A lone histidine supplies the only aromatic ring in this site on the target, UniProt B1L550, where charged side chains mingle with hydrophobic ones.

Target: MRLPEELLERARDIHSEAPSHRIKLDRVGSFGLKVPVEFKGFLLLAEADVWVSLPEGRRGVDLSRQVEAIYELSNPPKDPFSLCREAAISLLEKLNYADSSGVSIRFDAPLQDGESLKYYGVEISSIASDEIINKIRVEILGMTACPCTAELIRAYKSSEIAATHTQRSLGILEVSTKAEHPDPDKLASIIERAMSSPLRTYTKRPDEGGLVIRSLSNARLAEDVVREMIHLFLEEFGHLPEDTHILAAVRSMESVHMHDIYAERSFSLDEIRKEISSH

Starting 94-residue minibinder: GEIRVTVEIEKDGKRIRFIYTFTSPEELEKALKEIERIIRRKGADRVRITVEASSEEEAERLADELRELAERLGYDEIEVTREGNRFTVEAERE

Predicted complex (target, then binder):
Amino acid sequence: MRLPEELLERARDIHSEAPSHRIKLDRVGSFGLKVPVEFKGFLLLAEADVWVSLPEGRRGVDLSRQVEAIYELSNPPKDPFSLCREAAISLLEKLNYADSSGVSIRFDAPLQDGESLKYYGVEISSIASDEIINKIRVEILGMTACPCTAELIRAYKSSEIAATHTQRSLGILEVSTKAEHPDPDKLASIIERAMSSPLRTYTKRPDEGGLVIRSLSNARLAEDVVREMIHLFLEEFGHLPEDTHILAAVRSMESVHMHDIYAERSFSLDEIRKEISSH
Amino acid sequence: GEIRVTVEIEKDGKRIRFIYTFTSPEELEKALKEIERIIRRKGADRVRITVEASSEEEAERLADELRELAERLGYDEIEVTREGNRFTVEAERE
Repeated sequence: MRLPEELLERARDIHSEAPSHRIKLDRVGSFGLKVPVEFKGFLLLAEADVWVSLPEGRRGVDLSRQVEAIYELSNPPKDPFSLCREAAISLLEKLNYADSSGVSIRFDAPLQDGESLKYYGVEISSIASDEIINKIRVEILGMTACPCTAELIRAYKSSEIAATHTQRSLGILEVSTKAEHPDPDKLASIIERAMSSPLRTYTKRPDEGGLVIRSLSNARLAEDVVREMIHLFLEEFGHLPEDTHILAAVRSMESVHMHDIYAERSFSLDEIRKEISSH
Repeated sequence: GEIRVTVEIEKDGKRIRFIYTFTSPEELEKALKEIERIIRRKGADRVRITVEASSEEEAERLADELRELAERLGYDEIEVTREGNRFTVEAERE
């Protein structure tokens, strides 16, 4: 049933009123929206949040316009990074009382793995005001091998065959920048290359043996995985603006412990360059 | 070389600025398509695009491409200024 439109003339416009408590709000939005995106030829279902700032003198946000802004841009489905940035700009235009807007989009990104696929986590956001700040977080699992146990076993057996515990480790790269979002595949590659070896969807026995040997030959402390991620990141993305902020982290699900190990470093490009050049 | 593109769009006294940086031509082409979509949707009164190219040859080619883009977007007054590897396209309409 559709109500008569004549009622709009008789009803108060609650959203445009001044609130009884004149307090600005930083984020007023619609969260958990399902949006289709196209990424590397795949049609993916993503989850999105959209929001705007709300000035002290305005009681409410036109929430249907927020939802409209992102759905208009998501049909037909397109690249999630362009969608994220364009939607943030569109929100400021459609909701002209706002000082800023934001969009976040989350999806599992496919990555070729031999004849199969594997997936890694991507969350992107764009916050627009008189400029745009873009953020991307990539999470991907890899294999780590403990170098301390490997060395102890080598010393015990006096053998060329090393053994140690291996485990899955979650690598994390998060980048906040005024430039466009970095390519998530490049971020995922940096994380995997920093690990002792990548994880595979499946392997046959000869390939599995090779993978294990690779991981043992490339045993790394969680701390050194983080350092390697930073090194590789600077090689690939050192061109980003100097105030770009990065977080590099590893959470290792240690196979011989009841708990996880965690290592993290956050920095700006300006900060890390000064740190490295002082040595 | 690094290529930097800065876009400033103004409509009804409100301005927004965004930046692209690249190390490859493929990234640049994707960025130009996105910039065109943003400007077309915004319907800006004034647009300023500043490019710092990796060479003078690249700057000349990109300036031609951005002039054509401004014409496709329907701007009446288009001014291109270039200094070495850097150029600015300013476009206005009423």

The binder's second strand runs along target D130, I132, K178 and E180 toward that histidine, H239, while its first helix faces target S82, R85, E86 and I89. All structures here are computer models, and effects on binding are predicted from them rather than measured.

## Trial 1: Position 34

What does E34L do on the binder's first helix? Predicted affinity decreases, so the starting design remains the current lead. The glutamate hydrogen-bonds to target S82 and forms a salt bridge with R85. Leucine can do neither, which may explain why the binder's placement becomes uncertain.

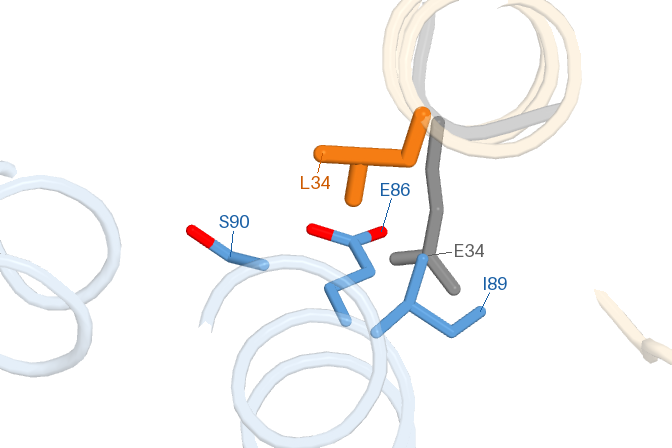
E34L near target E86, I89 and S90, with the old binder overlaid on the new pose (old side chain gray, new orange, target blue). Each close-up shows one of several predicted models, with close polar atoms joined by dashes; a bond that most other predictions lack is treated as absent in the text.

## Trial 2: Positions 19 and 21

How about I19E and T21R on the second strand? The modelled interface improves, and both swaps stay. Binder E19 keeps the contact with target K178, adds A179 and pairs its backbone with E180. Binder R21 reaches target A179, H239 and P241, hydrogen-bonding to the histidine's backbone. Either swap could be responsible.

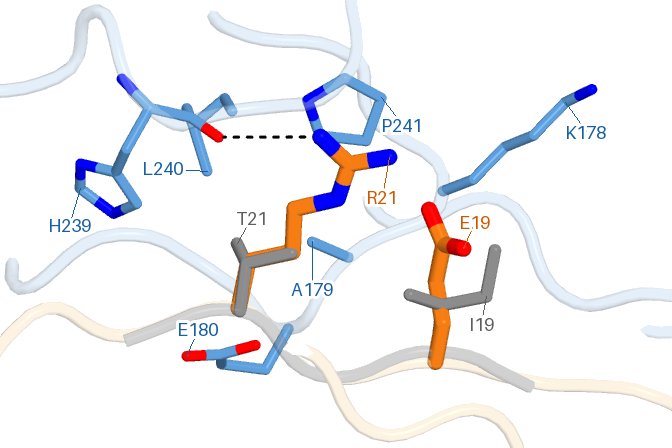
I19E and T21R beside target K178, E180, H239 and P241.

## Trial 3: Position 21

What follows from R21Y? Computed binding goes down, and arginine stays. Tyrosine still touches target A179 and P241 but loses H239, while binder E19 loses its backbone bond to target E180. The rigid ring probably cannot follow arginine's flexible reach.

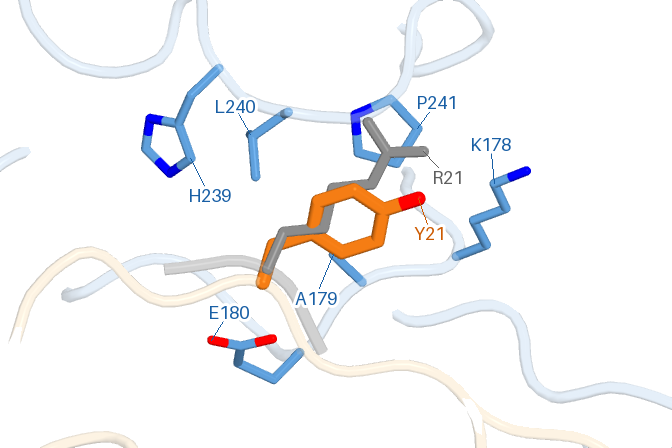
R21Y among target A179, E180, H239 and P241.

## Trial 4: Positions 17 and 21

Suppose the strand takes R17K and R21T? Predicted affinity decreases sharply, and neither is kept. Binder R17 pairs its backbone with target D130 and I132, and binder R21 bonds to target E180 and H239. With both replaced, no reliable pose emerges, so contacts cannot apportion the loss.

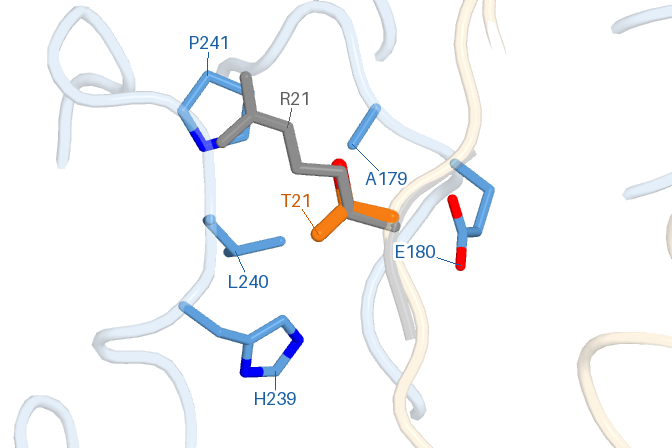
R21T near target A179, E180, H239 and P241.

## Trial 5: Positions 19 and 34

Where do E19Q and E34D take us? The modelled interface deteriorates badly, and the current lead stands. Glutamine removes a charge beside target K178, while the shorter aspartate may struggle to reach target S82 and R85. These remain guesses, since the variant cannot be placed with confidence.

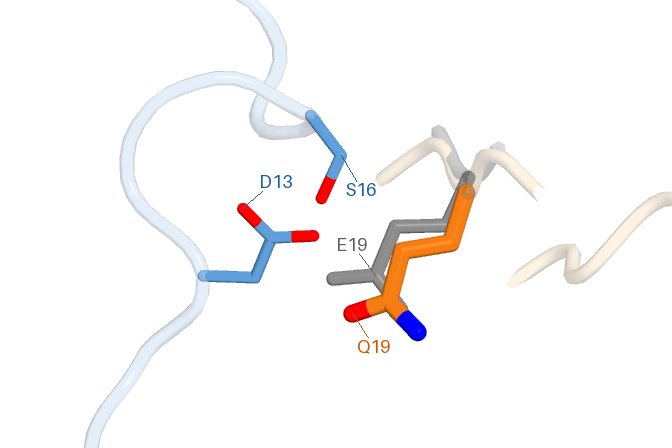
E19Q near target D13 and S16, with the old binder overlaid on the new pose.

## Trial 6: Positions 21 and 42

And R21T with K42Y on the helix? This pair is predicted to strengthen binding and is adopted. Binder T21 touches only target H239, but binder Y42 adds target I89 to the existing E93 contact, plausibly covering hydrophobic surface. Binder K11 also gains a salt bridge to target E93, and binder I16 meets target L92. Threonine's acceptability here casts suspicion on R17K in trial 4.

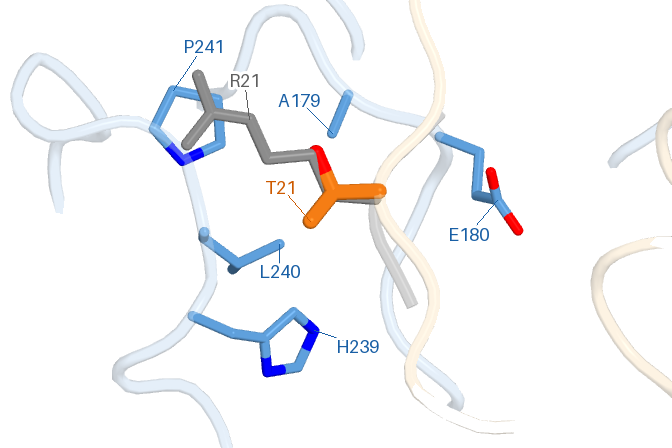
R21T beside target A179, E180, H239 and P241.

## Trial 7: Positions 19 and 22

What comes of E19M and F22I on the strand? Computed binding goes up, and both carry forward. Methionine keeps target K178 and extends to P241, a reasonable partner for a flexible, nonpolar chain. Binder F22 only grazes target E180, and isoleucine makes no lasting contact. The swaps' contributions cannot be separated.

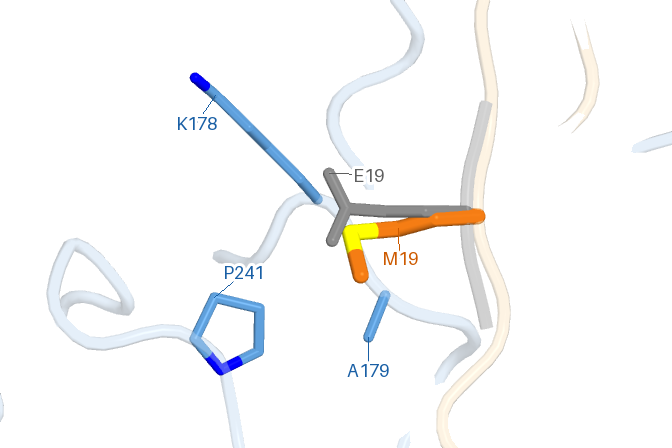
E19M beside target K178, A179 and P241.

## Trial 8: Positions 19, 41 and 42

How do M19L, R41L and Y42F fare together? They are predicted to weaken binding and are dropped. Binder L19 trades target K178 and P241 for A179. On the helix, binder L41 gives up a salt bridge to target E72, keeps L73 and adds E86. Binder F42, lacking the hydroxyl, holds target I89 but loses E93. Any of these could matter.

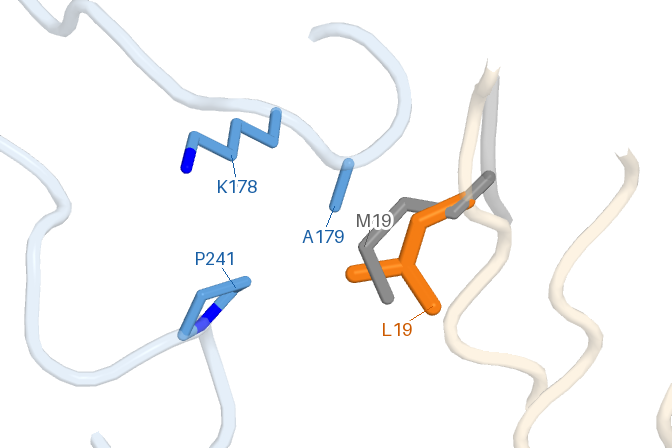
M19L near target K178, A179 and P241.

## Trial 9: Position 11

What about K11N on the first strand? Predicted affinity decreases, so lysine stays. Its salt bridge to target E93 is the likely reason, since the shorter, neutral asparagine finds no steady partner on the target.

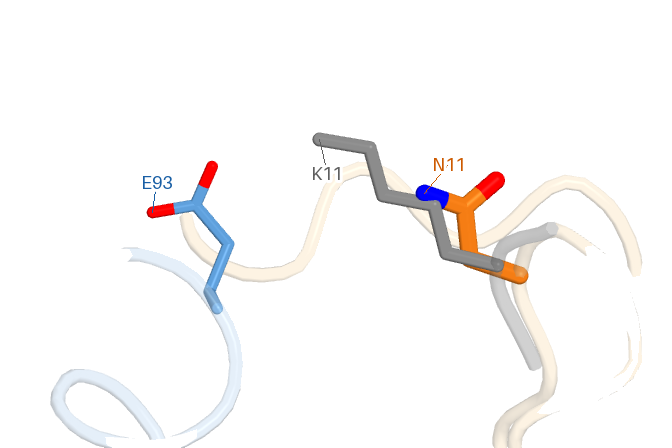
K11N opposite target E93.

## Trial 10: Position 19

What does M19L do alone? Computed binding is essentially unchanged, and the current lead keeps methionine. Leucine retains target K178 and exchanges P241 for A179 and a backbone bond to E180, apparently an even trade. Trial 8's loss therefore probably involves its other swaps.

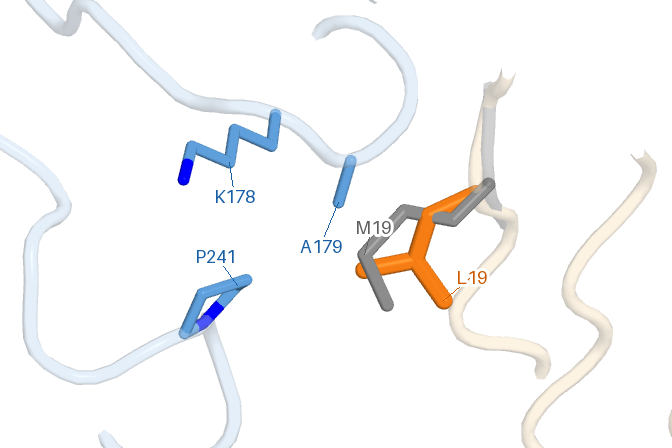
M19L alongside target K178, A179 and P241.

## Trial 11: Position 14

How does the second strand take K14R? Predicted affinity increases slightly, and the swap stays. Arginine preserves lysine's hydrogen bonds to the backbone of target N96 and A98 and also rests against L92, perhaps thanks to its broader tip.

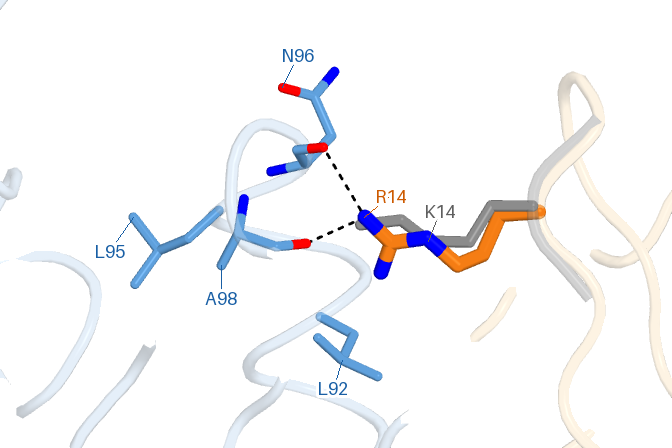
K14R near target L92, N96 and A98.

## Trial 12: Position 30

What if the helix carries K30F? The modelled interface deteriorates, and lysine remains. It has no persistent target contact here, whereas phenylalanine meets target D79, likely a poor match for a nonpolar ring. Other contacts shift too: binder R14 leaves target L92, and binder Y20 leaves target E180.

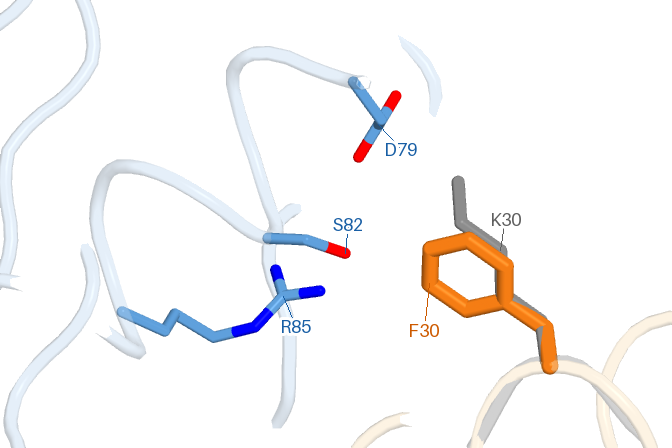
K30F facing target D79, S82 and R85.

## Trial 13: Positions 21 and 41

What happens with T21V and R41L? Computed binding goes up, and both join the current lead. Valine keeps threonine's contact with target A179 and backbone bond to E180, and adds H239. Leucine loses the bridge to target E72 but stays against L73. Nonpolar packing may suit these spots, though neither swap is tested alone.

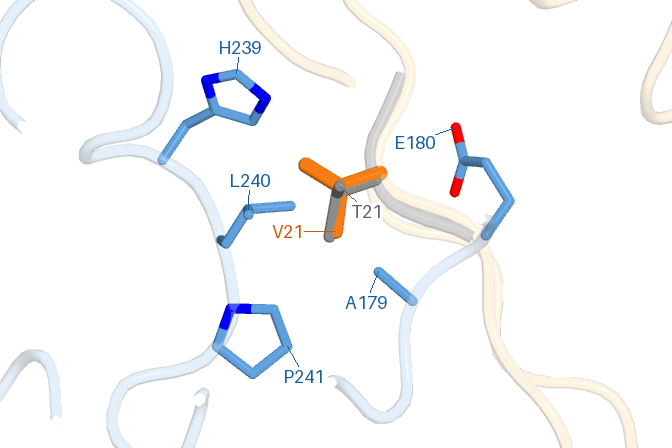
T21V among target A179, E180, H239 and P241.

## Trial 14: Positions 31 and 33

And A31Y with K33E, both on the helix? The modelled interface improves slightly, and both are kept. Tyrosine reaches target E180, which alanine does not, while binder V21 loses target A179. Binder position 33 has no stable target contact before or after, but an indirect contribution is possible.

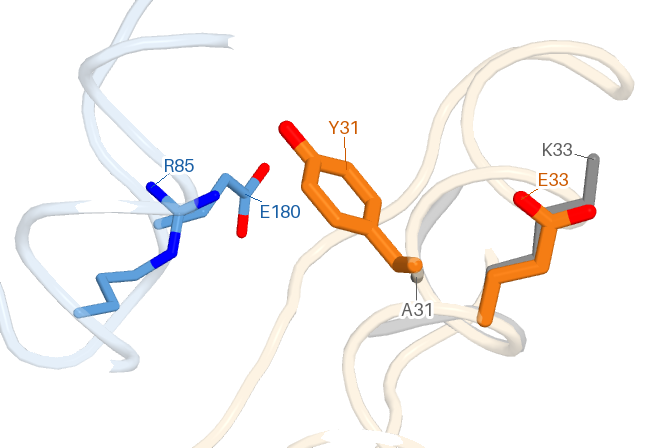
A31Y and K33E with target R85 and E180.

## What the target wants

Trial 14 yields the best design overall, with predicted binding far stronger than at the start: GEIRVTVEIEKDGRRIRFMYVITSPEELEKYLEEIERIIRLYGADRVRITVEASSEEEAERLADELRELAERLGYDEIEVTREGNRFTVEAERE

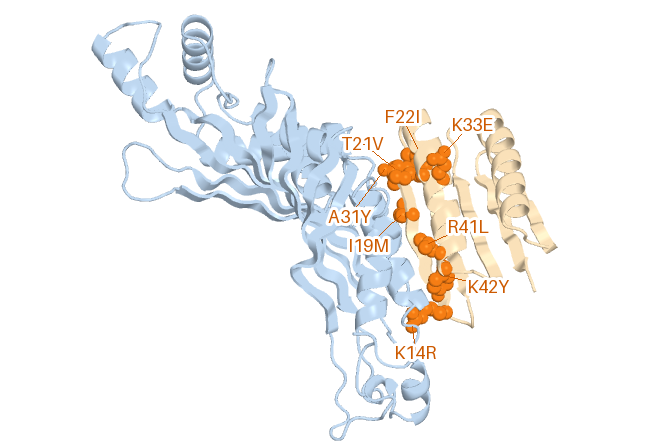
The final complex, with the target pale blue, the binder pale orange and side chains that differ from the start as orange spheres.

The predictions favor a binder strand held by backbone bonds, from R17 to target D130 and I132 and from V21 to target E180. Nonpolar side chains accompany it: binder I16 and F18 cover target I132, and methionine or leucine serves at binder position 19. Position 21 accepts arginine, threonine or valine, depending on accompanying swaps.

On the binder's helix, they favor glutamate at 34 for target S82 and R85, with I38 and Y42 covering target I89. Long, positive side chains suit binder position 11, facing target E93, and position 14, facing the backbone of target N96 and A98.

They disfavor binder leucine at 34, asparagine at 11, tyrosine at 21 and phenylalanine at 30. R17K, E19Q, E34D and Y42F also deserve caution, though each appears only within a losing combination.